Designing a minibinder against a tail terminator protein

Our target is a tail terminator, a protein that caps the end of a phage tail. The chain we work with may be only one domain of it.

Target sequence: MPDSFRLTTLKALTSALEEITIANGYQHDLADRVHRGRVIVTQEDEIPLVTILEKPVFPEQLPTPGGSAASETKLELLIQGFADDDRRNPTDPAYLLLADVQKRLAVEKLRSDGFDIFGLGERVMSLNIGQGVVRPPDAVVSDTAFFWLPVTLTIGEKFNDPFA

The binder is a 91-residue minibinder, and this is the design we start from.

Starting binder sequence: SAEEIAKILKERFKDREDFSEEYGSFDSNPLYPLMIIIYHILAEAEAGGTSLEEIEKVVDEILEAYDENKDSDDPEKAVDAILKVLKDFLQ

Co-folded model of the target and the binder:
Amino acid sequence: MPDSFRLTTLKALTSALEEITIANGYQHDLADRVHRGRVIVTQEDEIPLVTILEKPVFPEQLPTPGGSAASETKLELLIQGFADDDRRNPTDPAYLLLADVQKRLAVEKLRSDGFDIFGLGERVMSLNIGQGVVRPPDAVVSDTAFFWLPVTLTIGEKFNDPFA
Amino acid sequence: SAEEIAKILKERFKDREDFSEEYGSFDSNPLYPLMIIIYHILAEAEAGGTSLEEIEKVVDEILEAYDENKDSDDPEKAVDAILKVLKDFLQ
């Protein structure tokens, strides 16, 4: 069963973040450590870990079946990064993980001068990397420091044929 | 449903500028990521059996925590207050 282009794009983002490895010149290894749709980290999860959450959107209005099927879609995402414990400087690991994530995304943003973001050509029209916010440990989101990083993708999407 | 959760949040947060795209960009508003976290936590809770009545009560508590702290010189105070409500809800 084919993926929609929205899912293809989210999978490509996941794969790009999983290229954050020591072998690729980063300070962390995120292979198999990037998940979509998970909000809470448990004690069973291996740290560091990155999750990708979507902002809820409502389809306010859809074109009629006979109208144009193509549109620009904003994918507003929140990337959470969950860093290792450091009892002396609890937020330092989160700043380091955030820097790796921002570095990785900047590489993809500039791929072929912005014309091949994530290797998906011009259907990914832009990647906006927001401000990161580092949070100290809490008992709700994480027992170790973490970050929130807003990311917005603009993609070309066919709402009546999302698999095209 | 996740759609019902999103509707509840949209209605309750519509008059709070810190949670509105019109009054702060998604990438520069320090409280905006928290709305996304709240949405996902509540959607998972509803899927796990928590009633919409309990969810609306938690949303009201979240807004009370925000309203009590929104004028603080420390923007983290409102975030911490909201996270405390969520912590209590998840226990």
């Amino acid at each position: 069963m084919p993926d929609s282009f929205r899912l293809t794009t989210l999978k490509a983002l996941t794969s790009a973040l999983e290229e954050i490895t020591i072998a690729n010149g980063y300070q962390h290894d995120l292979a198999d450590r990037v998940h979509r749709g998970r909000v809470i980290v448990t004690q069973e999860d291996e740290i560091p870990l990155v999750t990708i959450l979507e902002k809820p959107v409502f389809p306010e209005q859809l074109p009629t079946p006979g109208g144009s099927a193509a549109s620009e879609t904003k994918l507003e995402l929140l990337i959470q990064g969950f860093a290792d414990d450091d009892r002396r400087n609890p937020t330092d690991p989160a700043y380091l993980l955030l820097a790796d994530v921002q570095k990785r995304l900047a590489v993809e943003k500039l791929r072929s001068d912005g014309f091949d973001i994530f290797g998906l050509g011009e259907r990914v029209m832009s990647l906006n990397i927001g401000q990161g916010v580092v949070r100290p440990p809490d008992a709700v989101v994480s027992d170790t420091a973490f970050f929130w990083l807003p990311v917005t993708l603009t993609i070309g999407e066919k709402f009546n044929d999302p698999f095209a | 449903s996740a759609e019902e959760i999103a509707k509840i949040l949209k209605e309750r947060f519509k008059d709070r500028e810190d949670f509105s795209e019109e009054y702060g960009s998604f990438d520069s508003n320090p409280l905006y990521p928290l709305m996304i976290i709240i949405y996902h936590i509540l959607a998972e809770a509803e899927a796990g059996g928590t009633s919409l009545e309990e969810i609306e009560k938690v949303v009201d508590e979240i807004l009370e925590a925000y309203d009590e702290n929104k004028d603080s010189d420390d923007p983290e105070k409102a975030v911490d207050a909201i996270l405390k409500v969520l912590k209590d809800f998840l226990q």

The site on the target is a patch of strands edged by loops. Much of it is greasy: Val39, Leu53, Leu78, Trp148 and Pro150, with Phe58 standing in a loop to one side. Charges sit among these, notably the target's Lys55, Glu60 and Arg135. On the binder, helix 2 supplies a long run of contacts, from Tyr32 to Ile41. Helix 1 and the loop after it reach toward Phe58, Glu60 and Lys55, while helix 4 lies near Arg135 and Val140.

We change the binder step by step, always comparing with the best design so far, which I call the parent. The structures and the binding outcomes alike are computed estimates; nothing here has been measured.

We begin on helix 2. The H40L variant of this binder is predicted to bind the target less tightly than the parent. In the parent, the binder's His40 packs on the target's Val39 and Leu53 and also hydrogen-bonds to the backbone of Glu54. Leu40 keeps the packing but has no polar group in its side chain, so that hydrogen bond goes. Its loss is a likely reason for the weaker prediction. The starting design remains the parent.

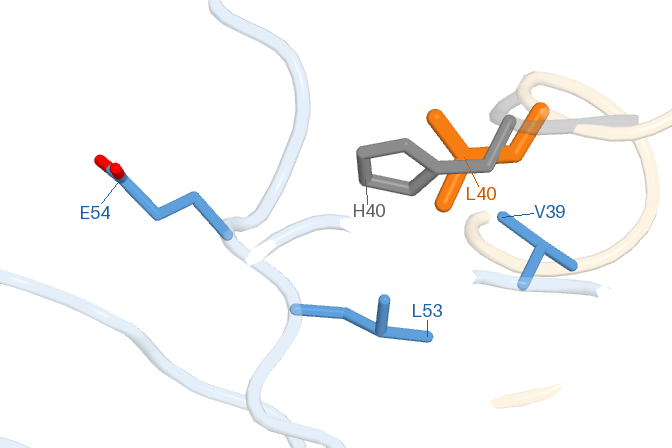
Close-up of H40L with the target's Val39, Leu53 and Glu54; the old side chain is gray, the new one orange and the target's residues blue. Dashes in these pictures mark polar contacts in a single prediction; a bond that most other predictions lack is treated as absent in the text.

Now helix 4. The E76H variant is predicted to bind the target far better. Glu76 in the parent makes a salt bridge with the target's Arg135, and His76 makes a hydrogen bond to that same arginine. Trading a salt bridge for a hydrogen bond doesn't obviously explain so large a gain. Elsewhere, the binder's Tyr32 picks up packing on Pro150 while Phe26 loses it. E76H is carried forward into the new parent.

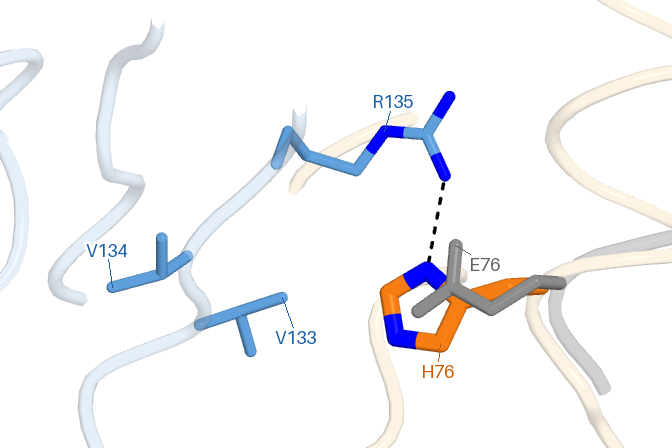
Close-up of E76H with the target's Val133, Val134 and Arg135.

Back to helix 2. With the parent as the baseline, L34V is predicted to lower affinity for the target. Leu34 packs on the target's Trp148, and Val34 still does. Valine is smaller, so it probably covers less of that broad aromatic ring. There are knock-on changes too: Tyr32 loses Pro150, and Val79 loses its packing on Arg135. The parent stays as it was.

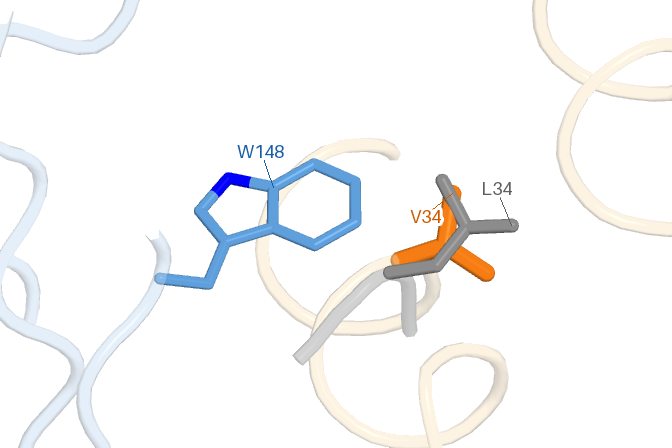
Close-up of L34V with the target's Trp148.

Next come three mutations at once. The S25F + H40R + K87R variant is predicted to bind the target less tightly than the parent. Ser25, in the loop, makes only slight contact with Gln131, whereas Phe25 packs on Asn128, Ile129 and Gly130. Arg87 keeps the packing that Lys87 has on Ala139 and Val140. At position 40, arginine still packs on Val39 but gives up Leu53 and the hydrogen bond to the backbone of Glu54, bonding to the backbone of Gly37 instead. That exchange may contribute, but the three mutations come together and we can't divide the blame. The parent is unchanged.

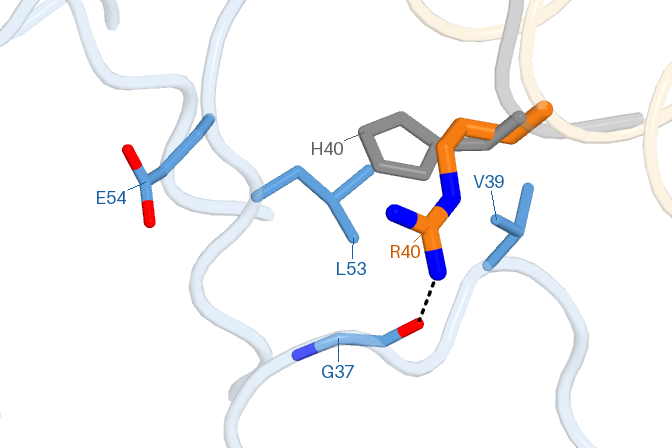
Close-up of H40R with the target's Gly37, Val39, Leu53 and Glu54.

Another trio follows. The M35L + I37M + L83K variant is predicted to bind the target far worse. In the parent, Ile37 packs on Val39, Leu78, Gln80 and Trp148, Leu83 packs on Val140, and Met35 grazes Lys55. For the variant, the modelled placement of the binder is too uncertain for us to read its contacts. L83K does put a charge where a greasy side chain was packing, which could hurt, but nothing here separates it from the other two mutations. We keep the parent.

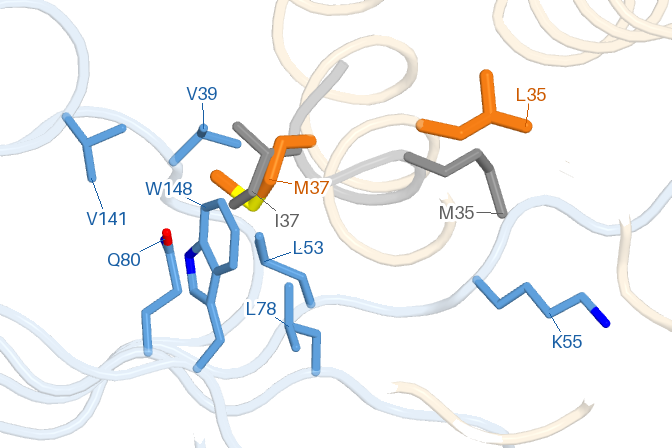
Close-up of I37M and M35L with the target's Val39, Leu53, Lys55, Leu78, Gln80, Val141 and Trp148.

We move along helix 2 to the tyrosine near Pro56. With the parent as the baseline, Y39W is predicted to lower affinity for the target. Tyr39 and Trp39 both pack on Pro56, so the direct contact doesn't explain the drop. Around it, Phe26 gains packing on Pro150 and Tyr32 loses it. Tryptophan is the bulkier side chain, and the surroundings may not accommodate it as well. The parent stands.

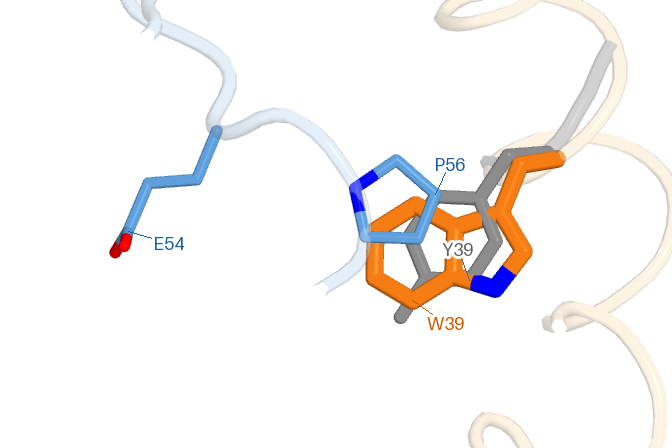
Close-up of Y39W with the target's Glu54 and Pro56.

At the start of helix 2 sits a proline. The P33G variant of this binder is predicted to bind the target much less tightly than the parent. Pro33 packs on the target's Leu78 and Trp148. Glycine has no side chain to fill that space, and Gly33 is left with a faint touch on Leu78. Tyr32, next door, also loses Pro150. The missing greasy surface is a reasonable explanation. The parent stays in place.

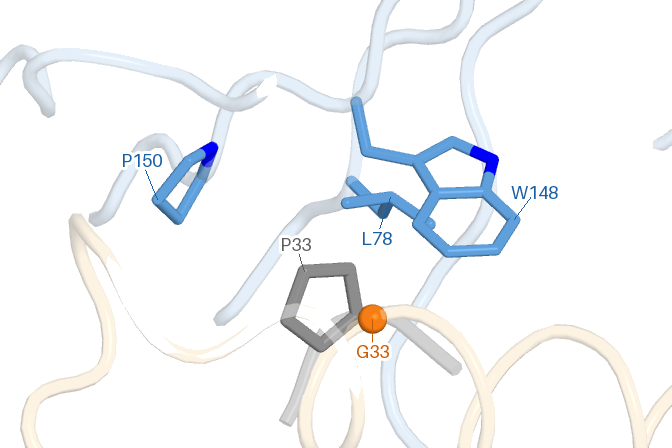
Close-up of P33G with the target's Leu78, Trp148 and Pro150.

We return to position 40 with a longer, flexible side chain. The H40M variant is predicted to bind the target far worse. Met40 packs on Val39 and Leu53, as His40 does, and adds Gly37. What it can't supply is the side-chain hydrogen bond to the backbone of Glu54, and that probably matters here as well. Contacts farther away also disappear: Lys10 with Phe58, Tyr32 with Pro150, and Lys87 with Ala139. The parent is kept.

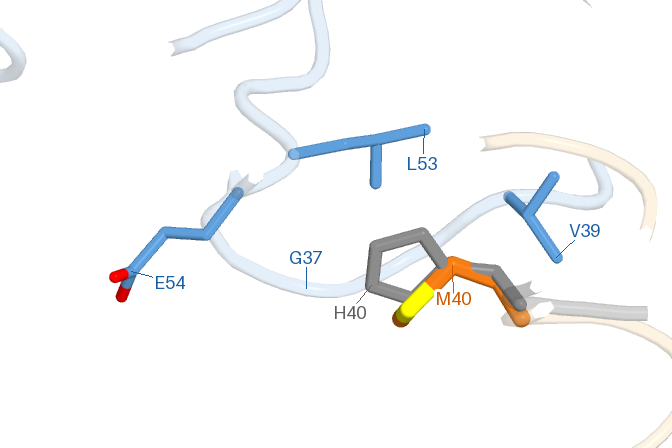
Close-up of H40M with the target's Gly37, Val39, Leu53 and Glu54.

Now the loop after helix 1. With the parent as the baseline, S20L is predicted to raise affinity for the target. Ser20 has no steady contact with the target, while Leu20 packs on Phe58. A greasy side chain against an aromatic ring is a sensible match and likely helps. The binder's Glu22 also gains packing on Pro150. S20L joins E76H in the new parent.

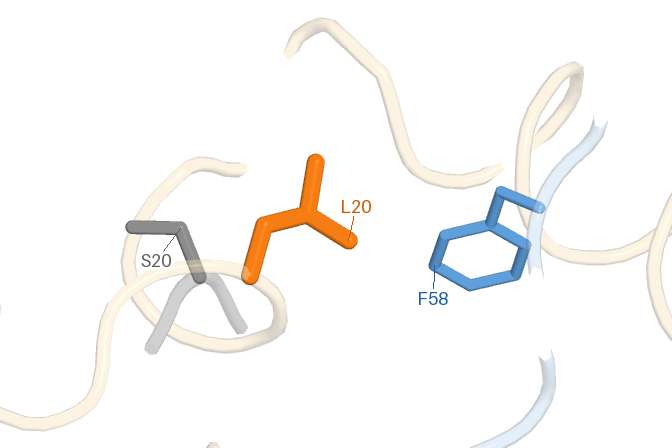
Close-up of S20L with the target's Phe58.

Back on helix 2, we try a larger side chain. The I36Y variant of this binder is predicted to bind the target much less tightly than the parent. Ile36 packs on Lys55 and Leu78. Tyr36 touches more of the target, adding Leu53, Glu54, Pro56 and Leu77, and still the prediction falls sharply. The bigger ring may disturb its neighbors: Glu22 and Tyr32 both lose Pro150, and Ser28 loses a hydrogen bond to the backbone of Gly132. More contact at one position isn't automatically better. The parent doesn't change.

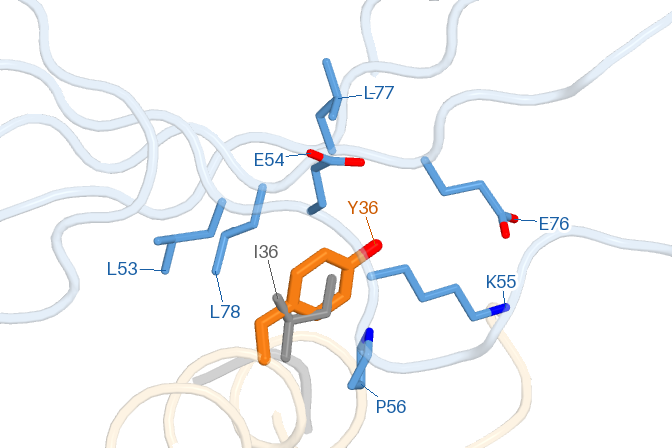
Close-up of I36Y with the target's Leu53, Glu54, Lys55, Pro56, Glu76, Leu77 and Leu78.

Helix 1 is next. The K7R variant is predicted to bind the target about as well. Neither Lys7 nor Arg7 makes steady contact with the target, and the positive charge is kept, so a flat result is unsurprising. The parent remains without this mutation.

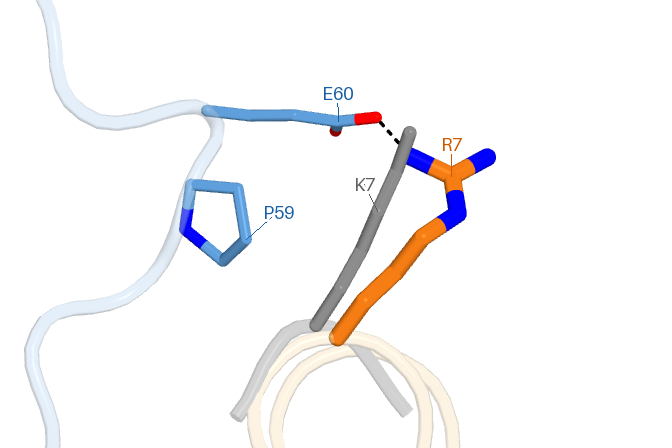
Close-up of K7R with the target's Pro59 and Glu60.

In the loop, we look at Tyr23. With the parent as the baseline, Y23N is predicted to keep affinity for the target about level. Tyr23 packs on Gln131, and Asn23 makes no steady contact. Losing that packing appears to cost little, so it probably contributes little. Again, the parent is retained.

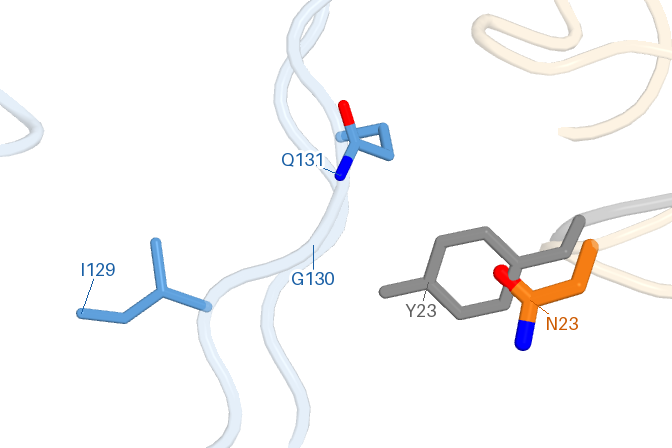
Close-up of Y23N with the target's Ile129, Gly130 and Gln131.

Here are three mutations together, one of them already familiar. The K7R + K10G + I37V variant of this binder is predicted to bind the target more tightly than the parent. The contacts don't readily say why. Arg7 comes just within reach of Pro59. Gly10 gives up the packing Lys10 has on Phe58, and Val37 keeps Trp148 but drops Val39, Leu78 and Gln80. In return, Lys14 packs on Glu60, where opposite charges may help. K7R alone is predicted to be neutral, so the gain seems to need K10G, I37V or the combination, and we can't tell which. All three mutations enter the new parent.

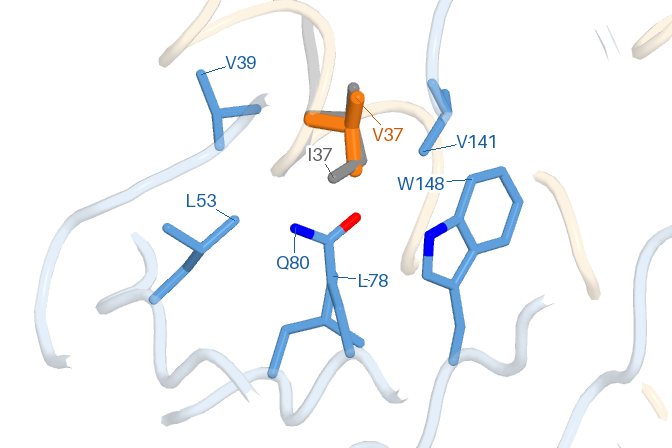
Close-up of I37V with the target's Val39, Leu53, Leu78, Gln80, Val141 and Trp148.

One more trio, in helix 1 and the loop. The I5V + R7A + E22P variant is predicted to bind the target about as well. Position 5 has no steady contact before or after. Ala7 packs on Pro59, which Arg7 only grazes. Pro22 loses both the hydrogen bond Glu22 makes to the backbone of Gln131 and its packing on Pro150. Either those contacts are worth little, or another change offsets them. The parent carries on unchanged.

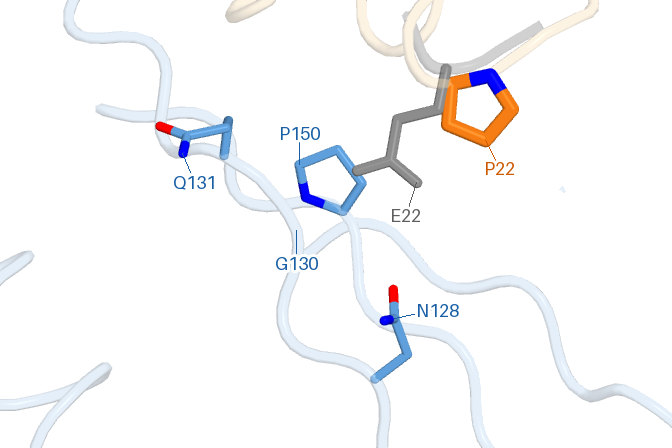
Close-up of E22P with the target's Asn128, Gly130, Gln131 and Pro150.

Finally, an aromatic ring at position 40. With the parent as the baseline, H40F is predicted to lower affinity for the target sharply. Phe40 keeps the packing on Val39 and Leu53 but, like the leucine and methionine before it, cannot make His40's hydrogen bond to Glu54's backbone. Phe26 and Tyr23 gain contacts elsewhere, and Glu22 loses Pro150. The missing polar contact is again the likeliest reason. The parent holds.

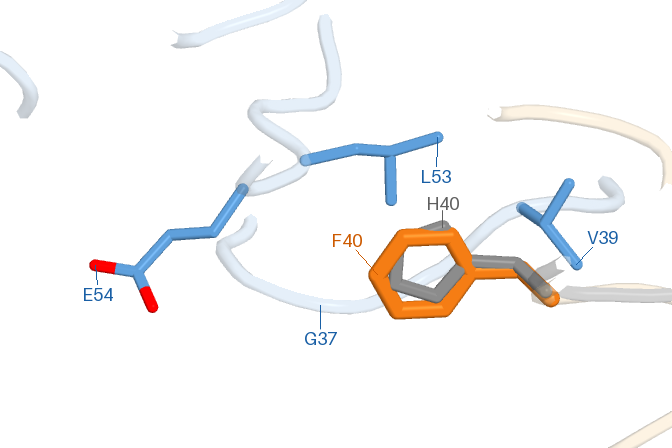
Close-up of H40F with the target's Gly37, Val39, Leu53 and Glu54.

So the best design overall carries E76H, S20L, K7R, K10G and I37V, and is predicted to bind far better than the starting design.

Final binder sequence: SAEEIARILGERFKDREDFLEEYGSFDSNPLYPLMIVIYHILAEAEAGGTSLEEIEKVVDEILEAYDENKDSDDPHKAVDAILKVLKDFLQ

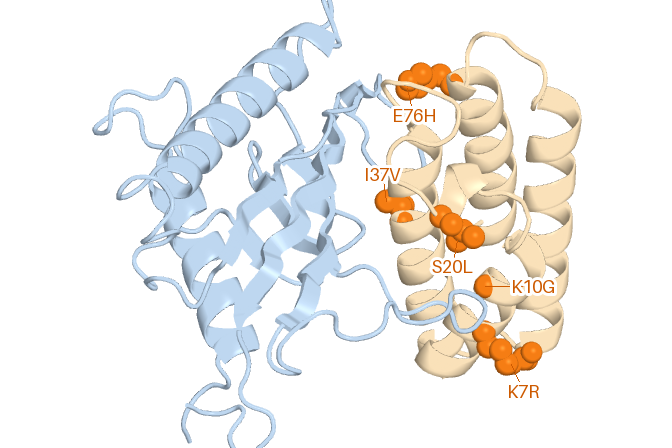
The whole final complex, with the target in pale blue, the binder in pale orange, and the side chains that differ from the start as orange spheres.

What does this target want from a binder? The predictions favor a helix 2 that is greasy, well fitted and polar at one key point. That point is position 40, where histidine both packs on Val39 and Leu53 and hydrogen-bonds to the backbone of Glu54. Leucine, methionine and phenylalanine keep the packing without the bond, and all are predicted to be worse. Arginine was tried only alongside other mutations, so its case is less clear.

Around it, the predictions favor proline at 33 and leucine at 34 against Trp148, isoleucine at 36 beside Leu78, and tyrosine at 39 over Pro56. Avoid stripping away the side chain at 33, trimming the one at 34, or forcing larger rings into 36 and 39. Position 37 remains open: valine appears in a favorable trio and methionine in a poor one, and neither was tested alone.

Outside helix 2, the predictions favor a greasy residue at 20 to meet Phe58, and histidine rather than glutamate at 76 beside Arg135, though the contacts don't fully explain the second. Position 83 packs on Val140 with a leucine; a lysine there is suspect but unproven. Positions 7 and 23 look tolerant, and 22 may be too. The broader lesson is to protect the contacts that seem to do a specific job, and not to assume that a variant with more contacts will be predicted to bind better.